# Substitutions in a minibinder against an antibiotic biosynthesis monooxygenase

The target is an antibiotic biosynthesis monooxygenase from Burkholderiales.

Target sequence: MIIEVTTLHIHPGQNQAFEAAITQAAQSFIAPFPGCLGYSIRRCIEERSQYVIEIRWKTLEDHMEGFRKSKVFTAWRAAISEHFAQAPGTFHYECLEQYSA

Starting binder sequence: GRSVPEYLVDAIVDSLVELDPRYARGDERLRREIREFVRSLGPEASKLLWLTDEEIAEAYLAWRRRR

The two are predicted to dock like this:
Amino acid sequence: MIIEVTTLHIHPGQNQAFEAAITQAAQSFIAPFPGCLGYSIRRCIEERSQYVIEIRWKTLEDHMEGFRKSKVFTAWRAAISEHFAQAPGTFHYECLEQYSA
Amino acid sequence: GRSVPEYLVDAIVDSLVELDPRYARGDERLRREIREFVRSLGPEASKLLWLTDEEIAEAYLAWRRRR
């Protein structure tokens, strides 16, 4: 399992529109995509224009060779990119430990 | 030097090949230059995955011209 973590910076005043757009886009494009195990979208408390989306993939290749190279990625980016104040940054993480109370 | 994630090198090569078939995915000289390009970006390399094929190619070619 690989965790894709993307940090997003949104134009001031566009929070509500962005939140609606990314929620709908994730449901439509991310959730059903082969190899997706789930996702979460978080809004930063300290910096209201900053968000994180985490997407869990079965493999790095499911993201990089599957999703990113698909027409679905084009639709995903098009659905939310008007709100970006700067290009998002993406890193991939291996899960070393996961605990839930 | 710092190791460059090969998945980034692959993504950049794929964008170049998509736009200009004179590029070859197995060209080791090209891949070596692309590793240099990725290293030059430092923390900004995290942003490459959100660029279009055209934007990636333009960024690489601009970097190459400055060398």
């Amino acid at each position: 399992m690989i965790i894709e973590v993307t940090t997003l910076h949104i134009h001031p005043g566009q929070n509500q529109a962005f939140e609606a757009a990314i929620t709908q886009a994730a449901q439509s494009f991310i959730a059903p995509f082969p190899g997706c195990l789930g996702y979460s979208i978080r809004r930063c408390i300290e910096e209201r224009s900053q968000y994180v989306i985490e997407i869990r993939w079965k493999t790095l290749e499911d993201h990089m060779e599957g999703f990113r190279k698909s027409k679905v990625f084009t639709a995903w980016r098009a659905a939310i990119s008007e709100h970006f104040a700067q290009a998002p940054g993406t890193f991939h993480y291996e899960c070393l430990e996961q605990y839930s109370a | 030097g710092r190791s460059v994630p090969e998945y980034l090198v692959d993504a950049i090569v794929d964008s170049l090949v998509e736009l200009d078939p004179r590029y070859a995915r197995g060209d080791e000289r090209l891949r070596r230059e692309i590793r240099e390009f990725v290293r030059s970006l430092g923390p900004e390399a995290s942003k490459l995955l959100w660029l279009t094929d055209e934007e990636i190619a333009e960024a690489y070619l601009a970097w190459r011209r400055r060398r």

All structures here are computer models, and the effects on binding are predicted from them rather than measured.

## Round 1: Trp50Tyr

Should the binder carry Trp50Tyr, its affinity is predicted to rise above that of the starting design. Trp50, in the binder's third helix, lies in a pocket formed by target Thr6, Trp76, Arg77, Ile80, Phe84 and Pro88, and hydrogen-bonds to Thr90. Tyrosine gives up target Ile80, Phe84 and Thr90, but meets Phe73 and hydrogen-bonds to Trp76. Binder Lys47 also gains a hydrogen bond to target Gln86.

This largely nonpolar pocket apparently accepts either aromatic ring, offering each a hydrogen-bond partner. The variant becomes the reference, the best design so far, on which the next substitutions are made and judged.

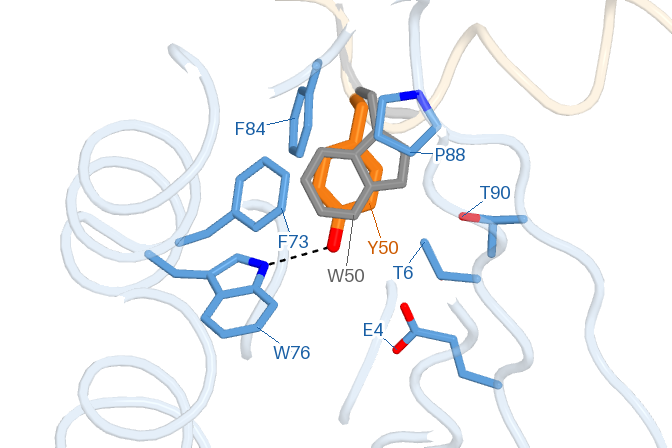
Trp50Tyr, with the old side chain in gray, the new one in orange, and target residues including Phe73, Trp76, Phe84 and Thr90 in blue. In every panel, a dashed line is a polar contact in that particular model; a bond that most other predictions lack is treated as absent in the text.

## Round 2: Ala11Ser, Ser46Ala and Leu49Ser

According to the structural model, Ala11Ser, Ser46Ala and Leu49Ser together greatly decrease binding. In the binder's first helix, Ser11 gains a hydrogen bond to target Glu65, while in the third, Ala46 keeps serine's contacts. Binder Leu49 rests against target Met64, Arg68 and Thr90; serine loses both the packing and the backbone hydrogen bond with Arg68, which now engages binder Leu51 and Asp53.

That rearrangement may be costly, but the three substitutions cannot be separated. None is retained.

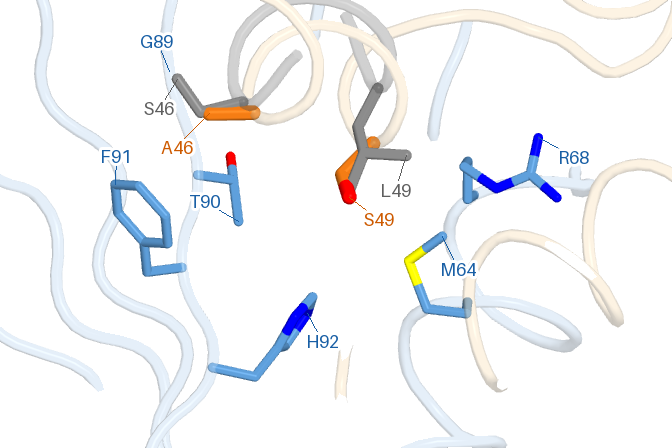
Leu49Ser and Ser46Ala with target Met64, Arg68, Thr90 and Phe91.

## Round 3: Glu18Arg, Ser46Val and Lys47Phe

With Glu18Arg, Ser46Val and Lys47Phe, affinity is expected to decrease sharply. In the reference, binder Glu18 has no lasting partner on the target, Ser46 makes a backbone-to-backbone hydrogen bond with target Thr90, and Lys47 meets target Gln86 and Ala87.

The variant cannot be placed reliably on the target, so its contacts are unknown. A branched valine might crowd the close approach to the target's strand, though either other substitution could contribute. The reference stands.

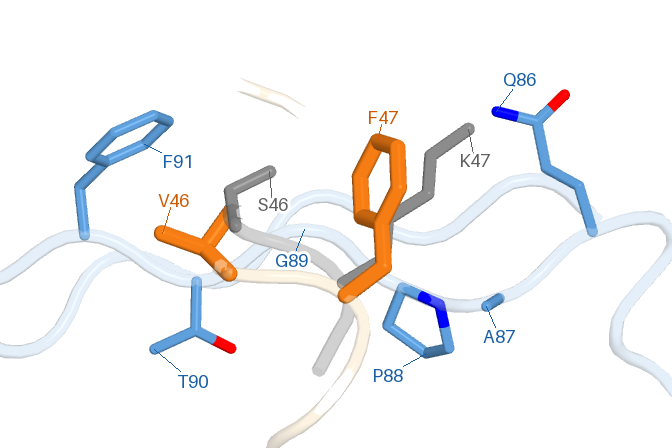
Ser46Val and Lys47Phe with the target segment from Gln86 to Phe91.

## Round 4: Pro5Met, Ser46Ala and Tyr50Trp

Within the binder, the combination of Pro5Met, Ser46Ala and Tyr50Trp increases predicted affinity. Met5, in the first helix, makes no persistent target contact, and neither does the proline it replaces. Ala46 keeps the backbone bond to target Thr90 and now packs against that residue as well as Gly89 and Phe91. Trp50 recovers its original contacts and adds a backbone hydrogen bond to target Arg77.

Elsewhere, binder Arg2 gains a salt bridge with target Glu65, binder Val4 meets target Leu60, and binder Tyr7 trades target His92 for Glu61. Alanine favors helices and may steady the approach to the strand, but no single substitution can take the credit. All three pass into the new reference.

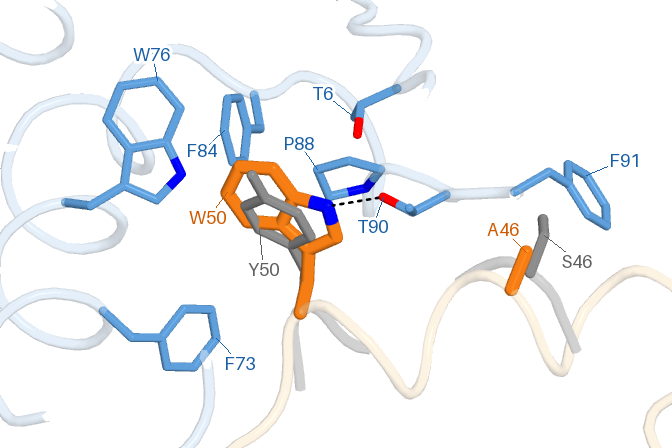
Tyr50Trp and Ser46Ala with target Trp76, Phe84, Pro88, Thr90 and Phe91.

## Round 5: Leu51Gln

The Leu51Gln variant, modelled in complex with the target, appears to be a much weaker binder. Position 51 lies in the loop after the binder's third helix, and its backbone bonds to target Arg68 with either side chain. Binder Asp53 stops packing against target Lys69, but this hardly explains so large a fall. Leucine stays.

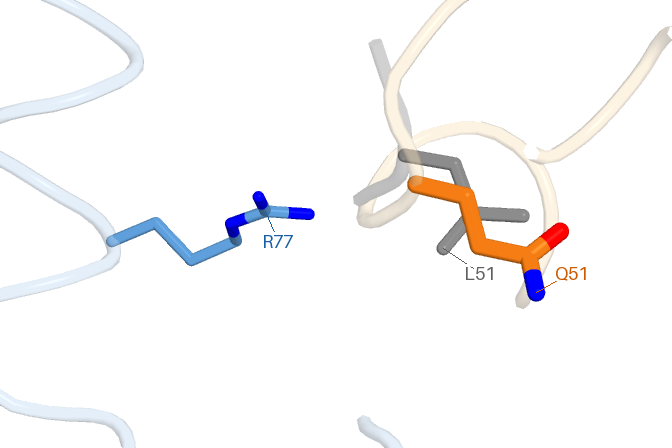
Leu51Gln beside target Arg77.

## Round 6: Tyr7Phe, Pro43Glu and Leu49Asp

Should the binder carry Tyr7Phe, Pro43Glu and Leu49Asp, its predicted affinity holds roughly steady. In the first helix, Phe7 covers the same target residues as tyrosine: Leu60, Glu61, Met64 and Glu65. In the third, Glu43 loses proline's glancing contact with target Phe91. Binder Asp49 gives up packing with target Met64 and Arg68 and approaches the like charge of Glu4, but hydrogen-bonds to His63 and keeps the backbone bond to Arg68.

Gains and losses may cancel, and the tyrosine hydroxyl seems dispensable in this setting. The reference is unchanged.

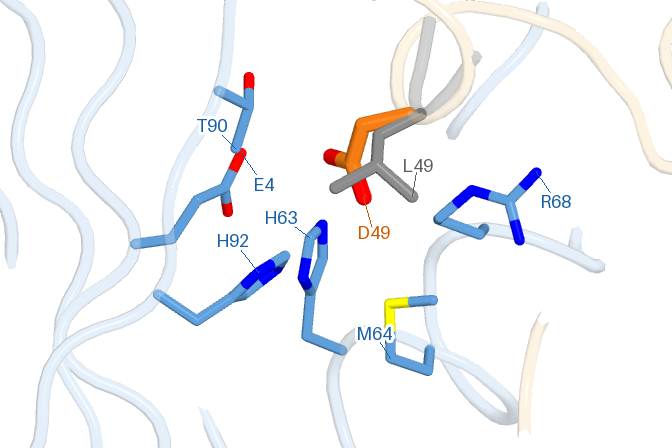
Leu49Asp among target Glu4, His63, Met64, Arg68 and Thr90.

## Round 7: Asp53Gln

According to the structural model, Asp53Gln greatly decreases binding. Asp53, in the binder's fourth helix, forms salt bridges with target Arg68 and Lys69, whereas neutral glutamine finds no consistent partner. The salt bridge from binder Glu55 to target Arg77 also disappears, as does the contact of binder Tyr7 with target Glu61. A negative charge probably anchors this helix against the target's basic patch, and aspartate is kept.

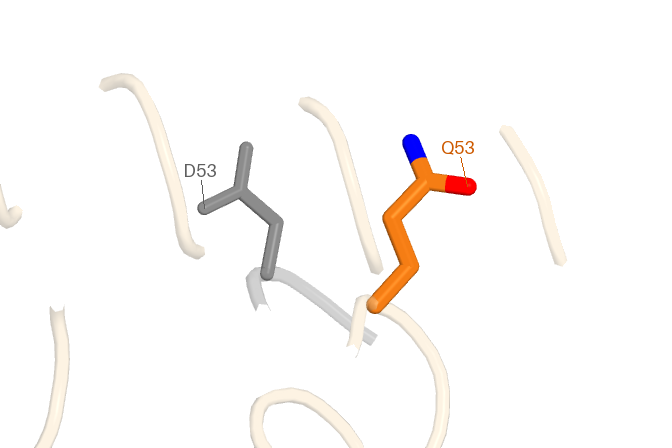
Asp53Gln, with the old binder superimposed on the new pose.

## Round 8: Trp50Asn

If the binder takes Trp50Asn, affinity is expected to drop steeply. Tryptophan fills the pocket around target Trp76, Ile80, Phe84 and Pro88, and the variant yields no dependable bound arrangement to compare with it. Since tyrosine also serves here, the likely fault is that small, polar asparagine cannot supply a ring's broad packing surface. Trp50 remains.

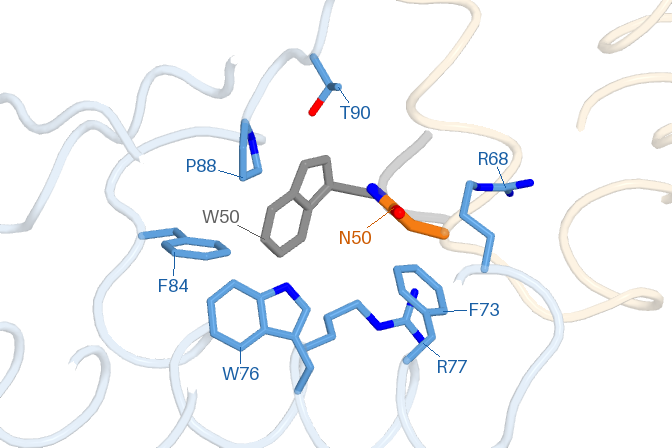
Trp50Asn superimposed on the earlier design's pose, with target Phe73, Trp76, Arg77, Phe84 and Pro88.

## Round 9: Leu51Phe

Within the binder, the Leu51Phe change leaves predicted affinity about the same. Phenylalanine keeps the backbone bond to target Arg68 and reaches Ala87. Binder Lys47 and Trp50 gain hydrogen bonds to target Gln86 and Ser81, respectively. In exchange, Trp50 loses target Thr6 and Thr90, and binder Ala46 loses its packing with Thr90. A larger hydrophobic residue seems to be tolerated without net benefit, so the reference keeps leucine.

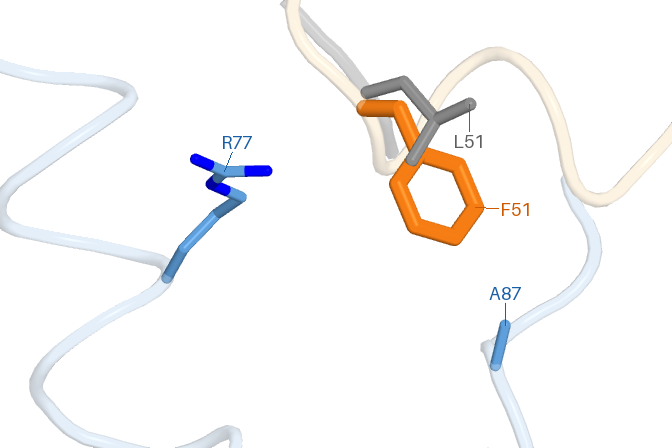
Leu51Phe with target Arg77 and Ala87.

## Round 10: Leu49Asp

Modelled in complex with the target, the variant with Leu49Asp alone seems to bind about as well as the reference. Aspartate again loses leucine's packing with target Met64 and Arg68 and sits near Glu4. It preserves the backbone bond to target Arg68, adds a salt bridge to it, and hydrogen-bonds to His63. These polar contacts plausibly offset the cost of bringing a charge into the interface. The substitution is not carried forward.

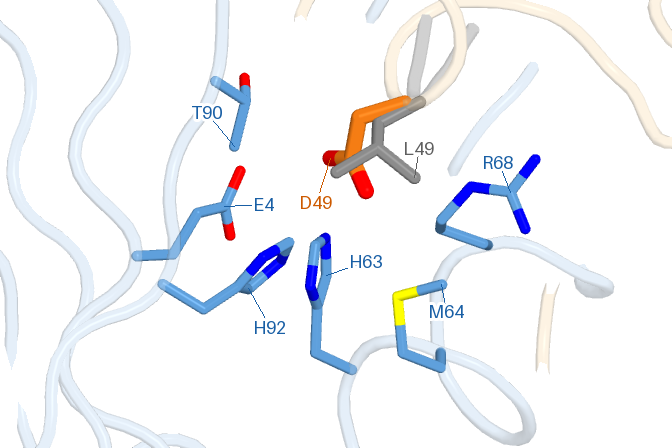
Leu49Asp with target Glu4, His63, Met64 and Arg68.

## Round 11: Leu49Ala

Should the binder carry Leu49Ala, its affinity is predicted to stay about level. Alanine no longer packs against target Met64 or Arg68, although binder Leu8 now reaches Met64. Leucine, aspartate and alanine all touch target Thr90 and make the backbone bond to Arg68, which suggests that these shared features matter more than side-chain size. The serine variant of round 2 lacks that bond. Leu49 stays in the reference.

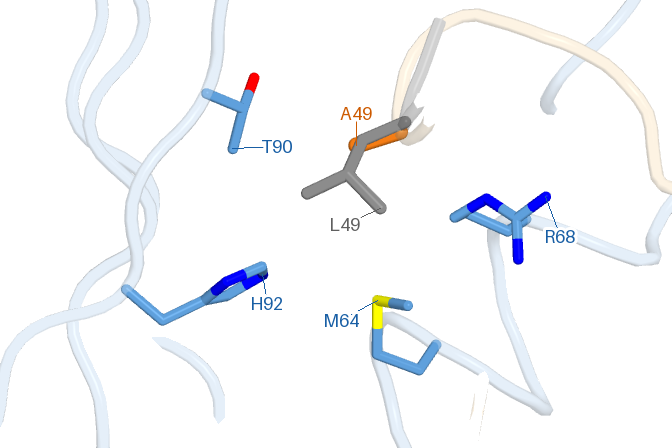
Leu49Ala with target Met64, Arg68, Thr90 and His92.

## Round 12: Tyr7Val, Leu51Glu and Ile56Glu

According to the structural model, Tyr7Val, Leu51Glu and Ile56Glu together weaken binding severely. Where binder Tyr7 spreads across a target helix, valine reaches only Met64. Binder Glu51 keeps the backbone bond to target Arg68, and Glu56, in the fourth helix, turns a marginal contact with that arginine into a salt bridge. Binder Asp53 loses its packing with target Lys69.

Both the missing ring and the polar residue at position 51 are plausible causes, the latter echoing round 5. The set is discarded.

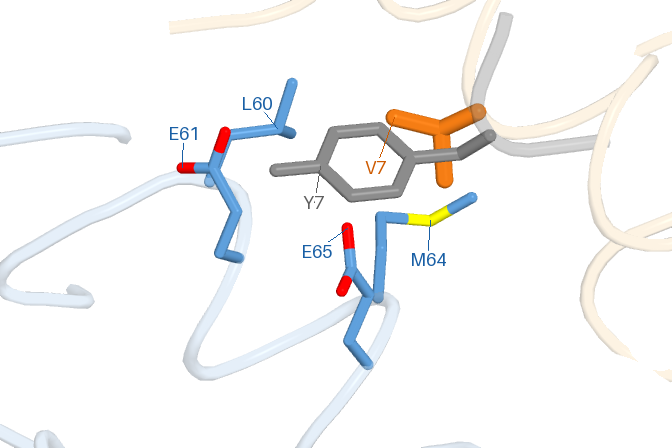
Tyr7Val with target Leu60, Glu61, Met64 and Glu65.

## Round 13: Arg2Phe, Ala46Phe and Leu51Pro

With Arg2Phe, Ala46Phe and Leu51Pro, a large decrease in affinity is expected. Near the binder's amino terminus, Phe2 exchanges the salt bridge to target Glu65 for packing against Leu60 and Met64, while binder Val4 and Tyr7 lose touch with Leu60. Binder Pro51 retains the backbone bond to target Arg68. Binder Phe46 still meets target Gly89 and Phe91 but loses the backbone bond to Thr90.

A bulky residue at position 46 may force the two backbones apart, although this round does not isolate that effect. The reference stands.

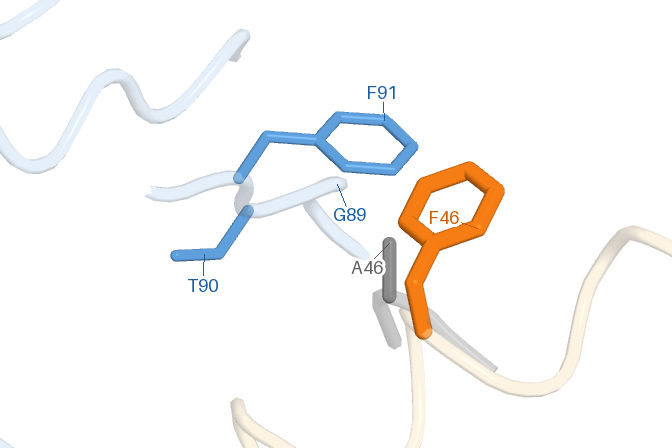
Ala46Phe with target Gly89, Thr90 and Phe91.

## Round 14: Tyr7Glu, Lys47Leu and Glu55Asp

Within the binder, combining Tyr7Glu, Lys47Leu and Glu55Asp greatly decreases predicted affinity. In the reference, these positions meet the target at the helix around Met64, at Ala87 and at Arg77, respectively. The variant's placement is too uncertain to assign contacts. Binder Glu7 might be repelled by target Glu61 and Glu65, and the shorter Asp55 might miss the arginine. None of the substitutions is kept.

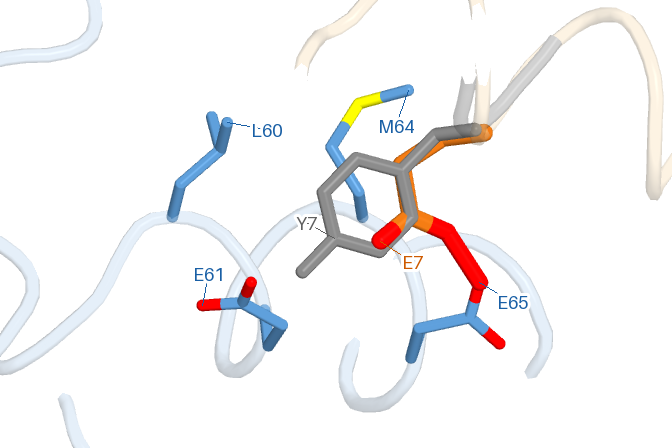
Tyr7Glu with target Leu60, Glu61, Met64 and Glu65.

## Round 15: Ile56Thr

The Ile56Thr variant, modelled with the target, is seemingly a weaker binder. Isoleucine only grazes target Arg68, and threonine makes no regular contact. The backbone of binder Leu51 switches from target Arg68 to Arg77, binder Trp50 loses its own bond to Arg77, and binder Tyr7 loses target Glu61. Isoleucine may therefore act indirectly, by helping to position the preceding loop. It is retained.

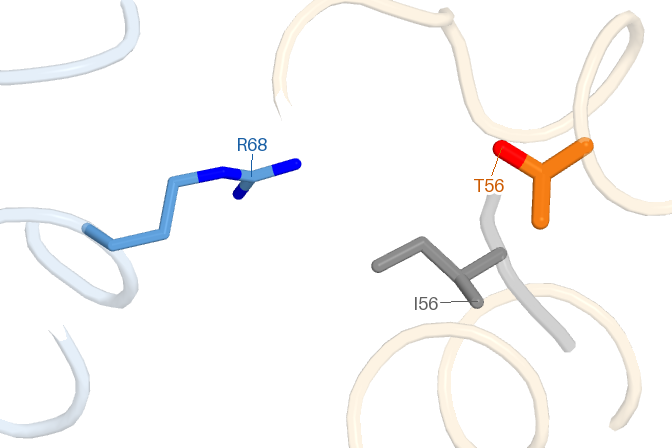
Ile56Thr near target Arg68.

## Round 16: Tyr7Phe, Leu51Lys and Ile56Leu

Should the binder carry Tyr7Phe, Leu51Lys and Ile56Leu, its affinity is predicted to fall a long way. Each new residue keeps its predecessor's contacts, yet binder Asp53 loses its salt bridges to target Arg68 and Lys69. A lysine near this basic patch could disturb the charge pairing, though the other substitutions may share responsibility. The reference is unchanged.

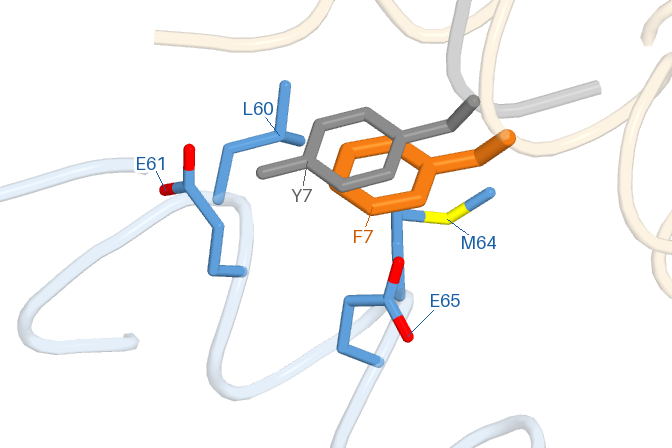
Tyr7Phe with target Leu60, Glu61, Met64 and Glu65.

## Round 17: Glu55Lys

According to the structural model, Glu55Lys sharply decreases binding. Glu55, in the binder's fourth helix, pairs with target Arg77, whereas lysine carries the same charge as arginine and finds no stable partner. Binder Trp50 also loses its backbone bond to Arg77, and binder Leu51 and Asp53 lose their bonds to target Arg68. The glutamate appears to support a wider polar network, and it stays.

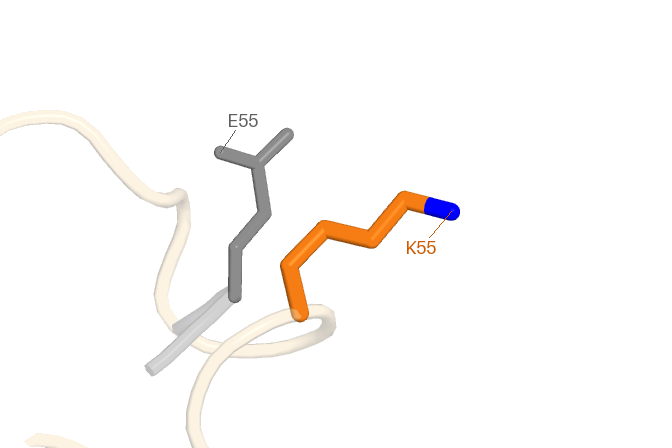
Glu55Lys, with the old binder overlaid on the new pose.

## Round 18: Glu55Asp

If the binder takes Glu55Asp, affinity is expected to decrease. Aspartate keeps the negative charge but is one methylene group shorter, and the salt bridge to target Arg77 is lost. The same neighboring bonds break as with lysine, and binder Arg2 comes near the like charge of target Lys69. The penalty is smaller than for charge reversal, suggesting that both reach and charge matter. Glutamate is kept.

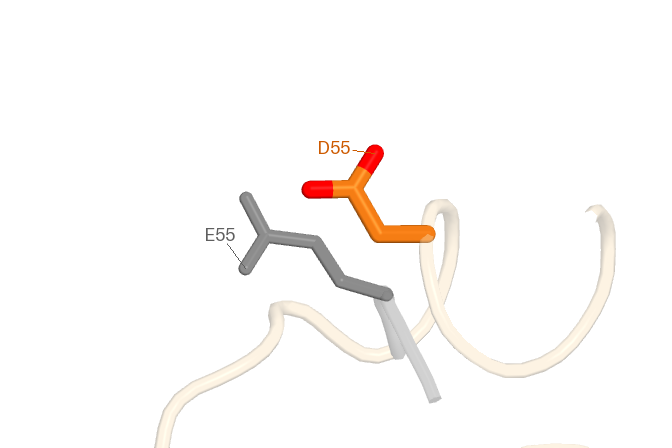
Glu55Asp, with the old binder superimposed on the new pose.

## The final design: Pro5Met and Ser46Ala

The best design overall is the reference from round 4, which is predicted to bind far better than the starting design and has a confidently modelled interface. Because position 50 returns to tryptophan, it differs from the start only by Pro5Met and Ser46Ala.

Final binder sequence: GRSVMEYLVDAIVDSLVELDPRYARGDERLRREIREFVRSLGPEAAKLLWLTDEEIAEAYLAWRRRR

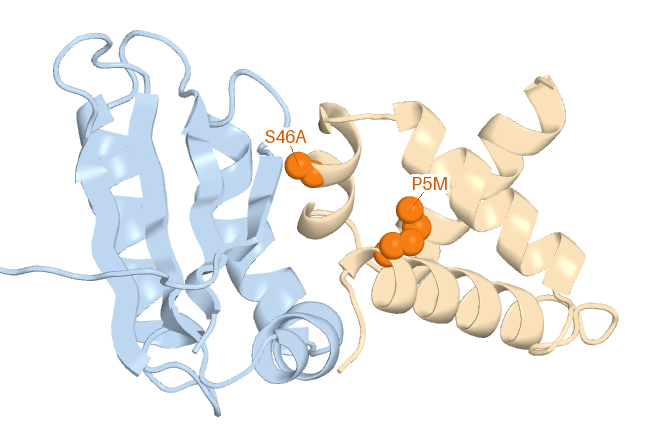
The final complex, with the target in pale blue, the binder in pale orange, and the side chains introduced by Pro5Met and Ser46Ala as orange spheres.

## What the target asks of a binder

The predictions favor an aromatic residue, tryptophan or tyrosine, at binder position 50 to fill the pocket around target Trp76 and Pro88. They favor a small residue at position 46, where the backbone bonds to target Thr90, and a ring at position 7 across target Leu60 and Met64, though both preferences are inferred from combined substitutions. The target's basic patch of Arg68, Lys69 and Arg77 is best matched by binder Asp53 and Glu55. Nearby, the binder fares best with leucine or phenylalanine at position 51 and isoleucine at 56, while position 49 accepts leucine, alanine or aspartate, each preserving the backbone bond to target Arg68.

The changes to avoid, on these predictions, are a small polar residue at position 50, a polar one at 51 or 56, loss of charge at 53, and a shortened or positive side chain at 55. Bulk at position 46 and loss of the ring at 7 are probably unfavorable as well.